# A nanobody against the helices and loops of S100-B

The site on the vertebrate protein S100-B mixed two kinds of chemistry. Its helices exposed nonpolar side chains, while charged groups and loop backbone lay close by. A binder had to cover the oily surface without burying polar atoms that lacked a partner.

Target sequence: MSELEKAMVALIDVFHQYSGREGDKHKLKKSELKELINNELSHFLEEIKEQEVVDKVMETLDEDGDGECDFQEFMAFVAMVTTACHEFFEHE

Starting nanobody: QVQLQESGGGLVQPGGSLRLSCAASGSSELILLMGWYRQVPGKERELVATILSGGGTRFADSARGRFTISRGNAKNTVYLQMNNLKPEDTAVYYCWSYANSKGNPHTWGQGTQVTVSS

Backbone model:
Amino acid sequence: MSELEKAMVALIDVFHQYSGREGDKHKLKKSELKELINNELSHFLEEIKEQEVVDKVMETLDEDGDGECDFQEFMAFVAMVTTACHEFFEHE
Amino acid sequence: QVQLQESGGGLVQPGGSLRLSCAASGSSELILLMGWYRQVPGKERELVATILSGGGTRFADSARGRFTISRGNAKNTVYLQMNNLKPEDTAVYYCWSYANSKGNPHTWGQGTQVTVSS
């Protein structure tokens, strides 16, 4: 597998590692999303401690309004974080 | 939508120091990156410094060694400490943020004037 394909598999695996903990194994609850962010993105993002922030992140991601984050919504979030890191590392 | 408010600008003599502050408010959106740009009349805005939510910092070459960027005790407050100021540092300084948002993720402050003159 290419490096890009390996990265895509890793994203899928991490999502399922957290979404598979409770209830619907195909979606992240707010608590699972918070844990994913705090454990897996700790070098890029400050730890999320306030419920208000967790609620807002979910509200921003939750396109279908079911209160949970599916894989497609998770990938949109990863795109936002990756874009911020890309901008941070650019010389201009 | 996040709103940014800058403060701390003013007139200072060459060799002097200023500390700019930027406070983010009006939303609980997750801010991923904050920073400072500056603009001299007739020129494009240029990056001065950035800070990731996780604490990493970067500087433009013109600022390296003279400026520092830090977060305040209050979440979503950022400071730019400017030391050994030179006349060429005269500009409007804009706070900038990039947040997790359904709309436009970029937010700019209104700007604060820094003038370095004897």

All structures and binding outcomes here came from computation, not experiment. Residues are numbered sequentially along each chain, not by an antibody scheme. Substitutions were always in the nanobody, and the contact partners named belong to the target. Each trial was built on and compared with the reference, the best design up to that point.

## Trial 1: Positions 30 and 101

Leu30 to Ala with Ser101 to Arg made a much poorer predicted binder. Leu30, in CDR1, had packed against Val57 and Phe77, while Ser101, in CDR3, only grazed the target. Alanine would leave much of that nonpolar patch uncovered, but the variant could not be placed reliably.

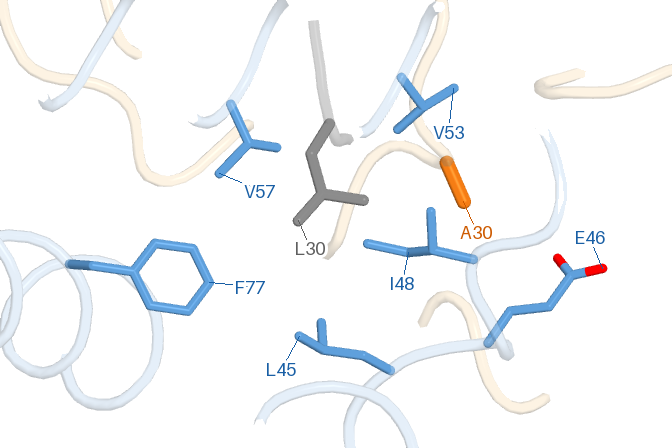
Leu30 to Ala, overlaid on the reference pose near target Val57 and Phe77, with the old side chain gray, the new orange and target residues blue. In every panel, a dashed line is a polar contact in that particular model; the description keeps to bonds found in a majority of the models.

## Trial 2: Positions 52 and 58

With Leu52 to Arg and Arg58 to Pro, both in CDR2, predicted binding was far weaker. Both original residues had rested on Phe88, and Arg58 also touched Phe89 and hydrogen-bonded to the Phe88 backbone. No dependable pose emerged, though proline cannot donate such a bond.

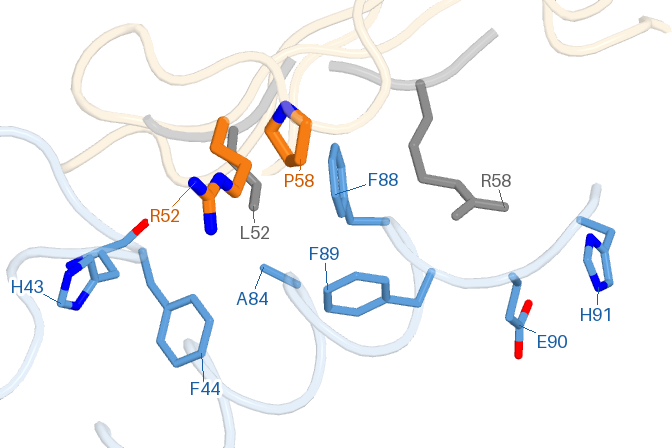
Leu52 to Arg and Arg58 to Pro, overlaid on the reference pose near target Phe88 and Phe89.

## Trial 3: Positions 29 and 102

Glu29 to Asp with Lys102 to Ile left predicted binding essentially unchanged. Asp29 added a salt bridge to Lys56, while Ile102 kept contact with Thr60 but lost the hydrogen bond to the Glu59 backbone. Gain and loss may have cancelled, and neither substitution was kept.

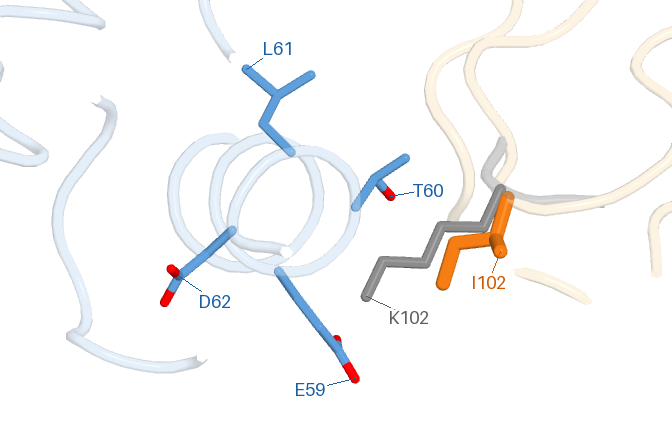
Lys102 to Ile beside target Glu59 and Thr60.

## Trial 4: Positions 52 and 57

Leu52 to Phe and Thr57 to Val gave a poorer predicted binder. Leu52 had packed against Phe88, which Thr57 only brushed. The variant's pose was uncertain, so whether the larger ring crowded Phe88 remained unknown.

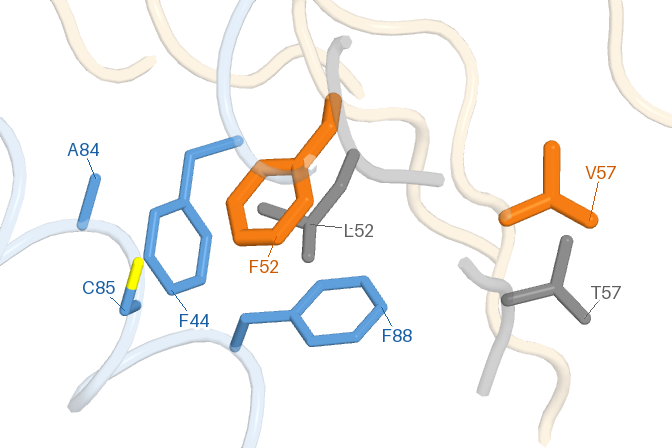
Leu52 to Phe and Thr57 to Val near target Phe88.

## Trial 5: Positions 28 and 53

Ser28 to Tyr with Ser53 to His gave a better predicted binder, which became the reference. Tyr28 lay against Lys56, as serine had. His53 preserved the Leu45 contact and the hydrogen bond to the Glu46 backbone, and added packing against Glu46, perhaps covering this loop more fully. The nanobody's framework Asn73 also gained a hydrogen bond to Glu46.

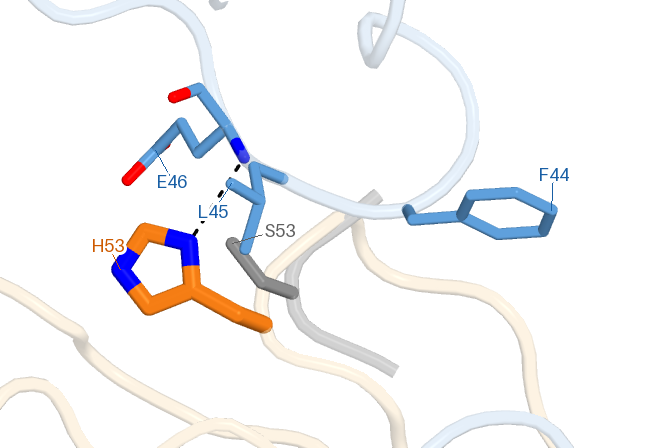
Ser53 to His beside target Leu45 and Glu46.

## Trial 6: Positions 30 and 102

Predicted binding was much weaker after Leu30 to Phe and Lys102 to Tyr. Lys102 had scarcely reached the target in this reference, whereas Leu30 sat against Val57 and Phe77. A rigid ring may have fitted there badly, but no reliable pose was available to show it.

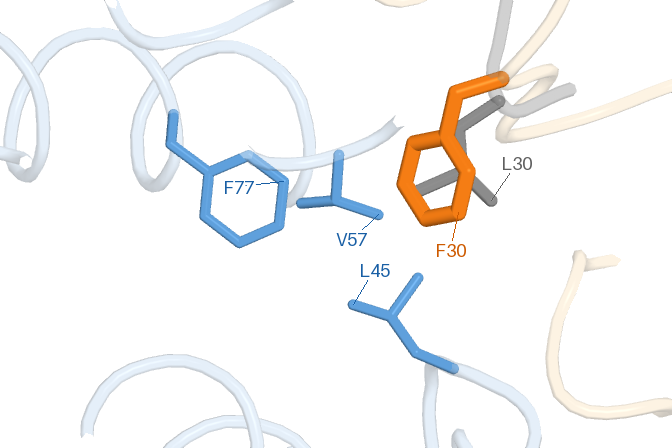
Leu30 to Phe near target Leu45, Val57 and Phe77.

## Trial 7: Positions 27 and 100

Ser27 to Asp and Asn100 to Leu made predicted binding stronger, and both were carried forward. Ser27 had lacked a steady partner, whereas Asp27 formed a salt bridge with Lys56, as did the nanobody's Glu29. Asn100 had packed only on Met80; leucine reached Val57 and Phe77 too. Replacing a polar amide with hydrocarbon plausibly suited that nonpolar surface, though either substitution could have contributed.

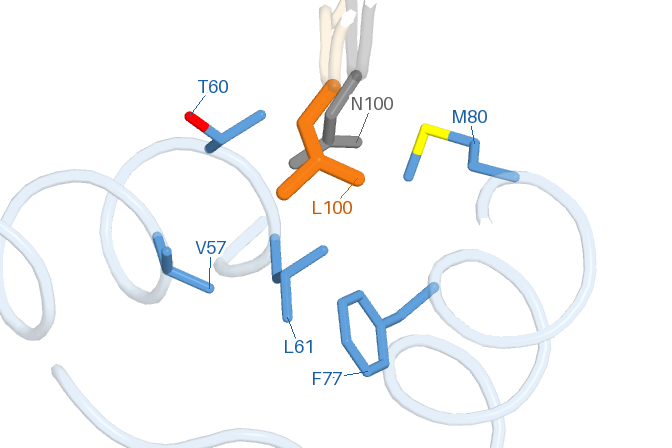
Asn100 to Leu among target Val57, Phe77 and Met80.

## Trial 8: Positions 52 and 98

Leu52 to Tyr with Tyr98 to Ile produced a far poorer predicted binder. The pair disturbed both Leu52's contact with Phe88 and Tyr98's along Met80, Thr83 and Ala84. Without a trustworthy pose, the cause stayed open.

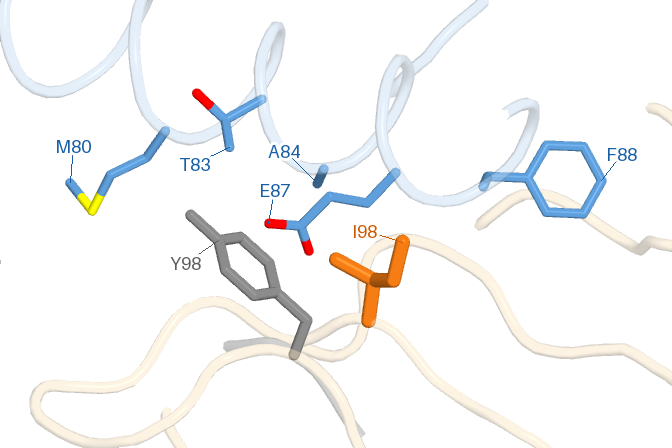
Tyr98 to Ile near target Met80, Thr83 and Ala84.

## Trial 9: Positions 54 and 58

After Gly54 to Asn and Arg58 to Ser, predicted binding was weaker. Asn54 exchanged a backbone hydrogen bond with Phe44 for a bond to the His43 backbone. Ser58 still touched Phe88 and bonded to the His91 backbone, but lost arginine's Phe88 hydrogen bond and its contacts with Phe89 and Glu92, probably for lack of length.

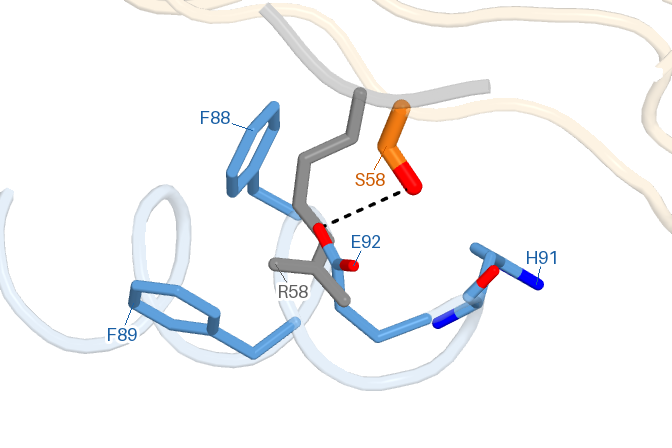
Arg58 to Ser near target Phe88, Phe89, His91 and Glu92.

## Trial 10: Positions 52 and 58

The variant with Leu52 to Thr and Arg58 to Asn was a poorer predicted binder. Both residues still touched Phe88, and Asn58 kept the bond to its backbone, but traded Phe89 and Glu92 for His91. The nanobody's Gly54 also lost its bond with Phe44. Preserving the Phe88 contacts was apparently not enough.

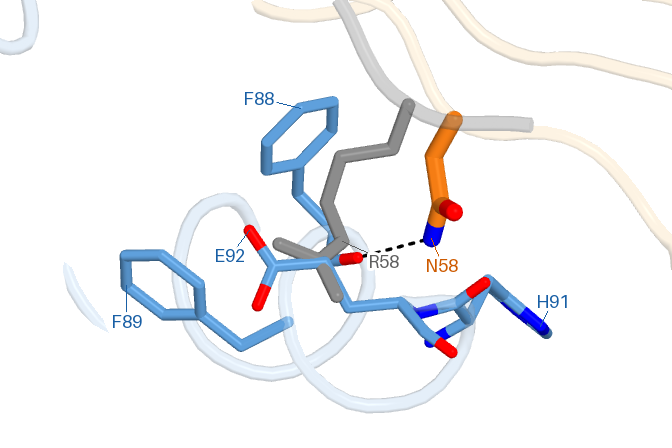
Arg58 to Asn near target Phe88, Phe89, His91 and Glu92.

## Trial 11: Positions 33 and 54

Leu33 to Val with Gly54 to Ser left predicted binding much weaker. Leucine had spanned Ala84, Glu87 and Phe88, while the shorter valine reached only Ala84. Ser54 bonded to the His43 backbone in place of Phe44's, and the nanobody's Leu32 lost Met80 and Val81. Thinner nonpolar packing was a plausible cause.

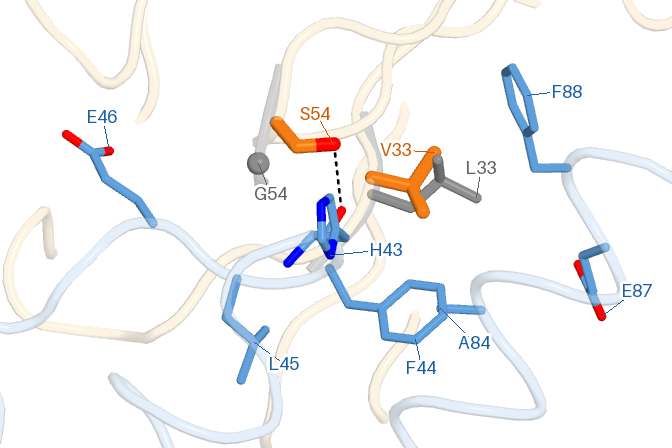
Leu33 to Val and Gly54 to Ser with target His43, Phe44, Ala84 and Phe88.

## Trial 12: Positions 53 and 56

His53 to Met and Gly56 to Asn yielded a poorer predicted binder. Methionine, which has no side-chain donor, only skimmed the loop that histidine had packed against, and the bond to the Glu46 backbone disappeared. Asn56 gained contact with Phe88, evidently without making up the losses.

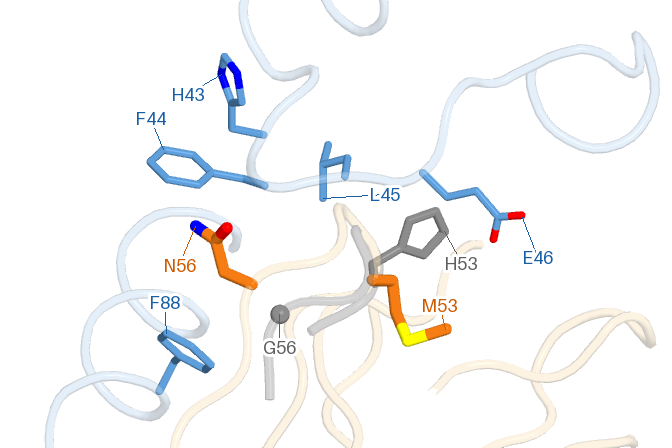
His53 to Met and Gly56 to Asn with target Leu45, Glu46 and Phe88.

## Trial 13: Positions 33, 50, 54 and 98

Leu33 to Ile, Thr50 to Met, Gly54 to Ser and Tyr98 to Arg together made a better predicted binder, the new reference. Ile33 gave up Glu87 but, unlike valine, retained Phe88. Met50 packed against Phe88 and His91, where threonine had only grazed Phe88. Arg98 lost Met80 but formed a salt bridge with Glu87.

Ser54 now hydrogen-bonded to the backbone of both His43 and Phe44, and packed against Phe44 and Leu45. The same substitution had accompanied much weaker predicted binding in trial 11, so its value may have depended on its companions. None of the four could be credited alone.

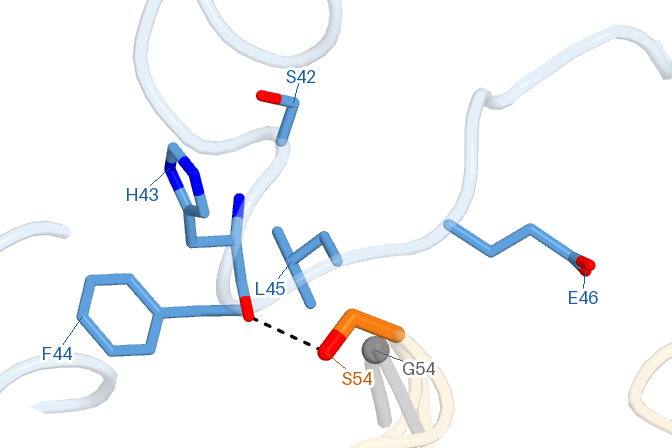
Gly54 to Ser beside target His43, Phe44 and Leu45.

## Trial 14: Positions 29 and 30

Predicted binding was far weaker with Glu29 to His and Leu30 to Phe. Glu29 had simply packed against Thr60; histidine added contacts with Lys56 and Glu59, and hydrogen bonds to Thr60 and the Lys56 backbone. Phe30, however, kept Val57 and lost Leu45. As in trial 6, the ring may have fitted poorly.

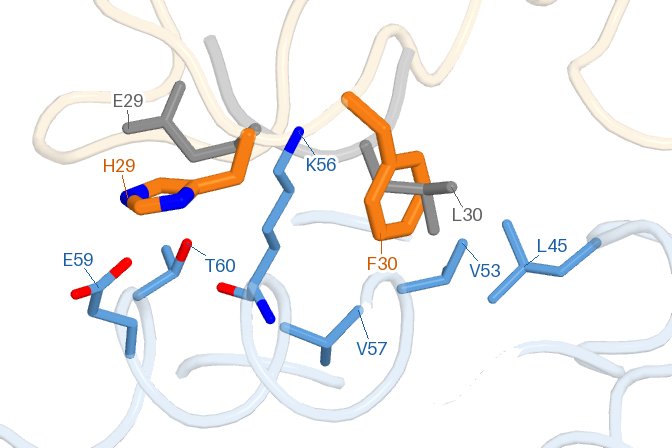
Glu29 to His and Leu30 to Phe with target Leu45, Lys56, Val57 and Thr60.

## Trial 15: Positions 30, 52, 54 and 58

Leu30 to Ile, Leu52 to Ile, Ser54 to Phe and Arg58 to Lys gave a much poorer predicted binder, with no settled pose. Even the conservative changes mattered chemically: isoleucine branches closer to the backbone than leucine, and lysine offers fewer donors than arginine. Arg58 had bonded to the backbone of Phe88, Phe89 and His91 and paired with Glu92. Phe54 also removed serine's hydroxyl, so no single cause stood out.

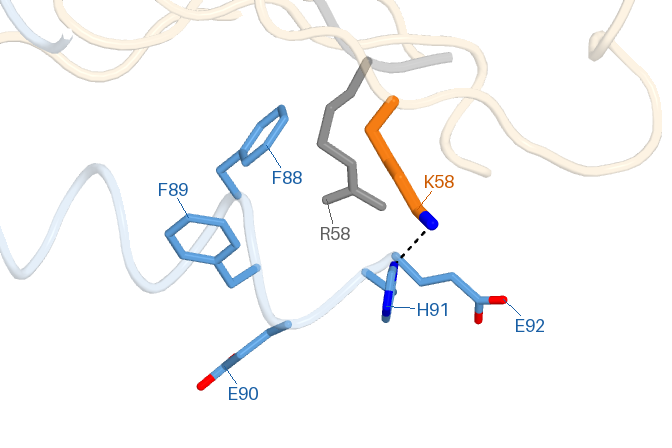
Arg58 to Lys near target Phe88, Phe89, His91 and Glu92.

## Trial 16: Positions 98 and 100

Arg98 to Phe with Leu100 to Gln made predicted binding much weaker. The variant could not be positioned with confidence. Phenylalanine could not replace the salt bridge to Glu87, and glutamine would return an amide to the patch of Val57, Phe77 and Met80.

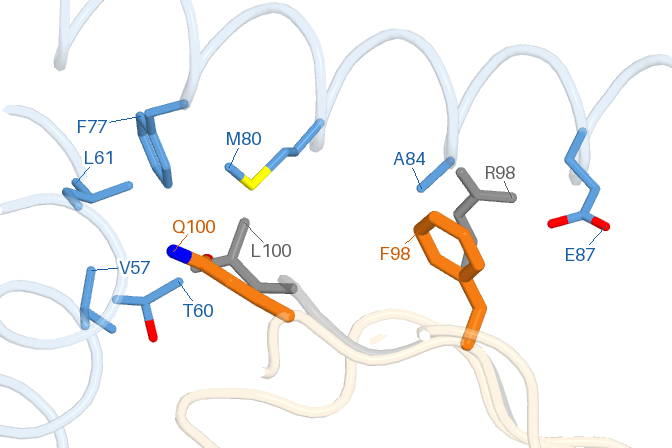
Arg98 to Phe and Leu100 to Gln, overlaid on the reference pose near target Val57, Phe77, Met80 and Glu87.

## Trial 17: Positions 50 and 101

Met50 to Thr and Ser101 to Glu produced a far poorer predicted binder. Threonine kept Phe88 but lost His91, while Glu101, like serine, hardly met the target. The nanobody's Leu30 lost Leu45, and its Leu100 lost Thr60. These modest shifts did not clearly explain so large a decline.

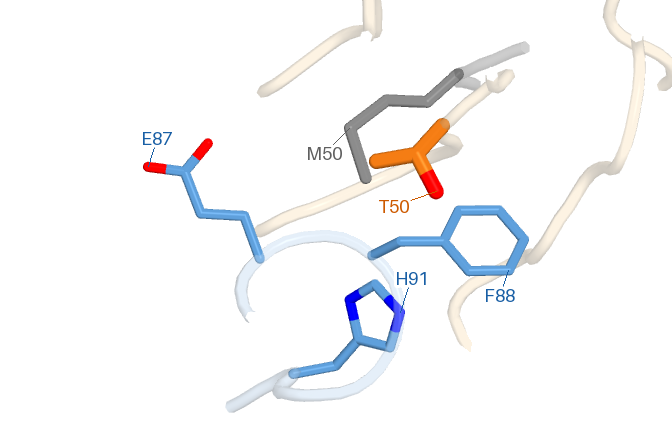
Met50 to Thr near target Phe88 and His91.

## What the target favors

The best design came from trial 13, retaining the substitutions of trials 5 and 7. It was a far better predicted binder than the start, with a moderately confident interface.

Final nanobody: QVQLQESGGGLVQPGGSLRLSCAASGDYELILIMGWYRQVPGKERELVAMILHSGGTRFADSARGRFTISRGNAKNTVYLQMNNLKPEDTAVYYCWSRALSKGNPHTWGQGTQVTVSS

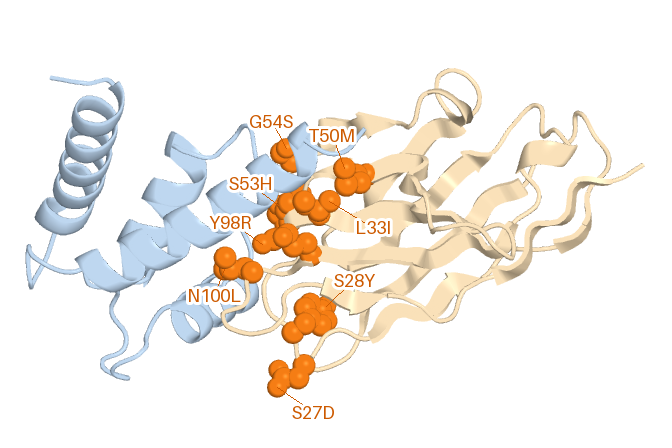
The final complex, with the target pale blue, the nanobody pale orange and side chains that differ from the start as orange spheres.

The predictions favored aliphatic side chains on the target's nonpolar surface: Leu30 against Leu45 and Val57, Leu100 against Val57, Phe77 and Met80, and Ile33, Met50 and Leu52 around Phe88. At the edges they favored hydrogen-bonding residues, with His53 and Ser54 along the target's His43 to Glu46 loop, Arg98 paired with Glu87, and Arg58 reaching the C-terminal backbone and Glu92. Asp27 and Tyr28 were retained but made no steady contact in the final model.

Every variant replacing the nanobody's Leu30, Leu52 or Arg58 was a poorer predicted binder, as were those with valine at 33, methionine at 53 or a charge at 101. The predictions also argued against an amide at 100. Because substitutions were never tested singly, these preferences remain inferences.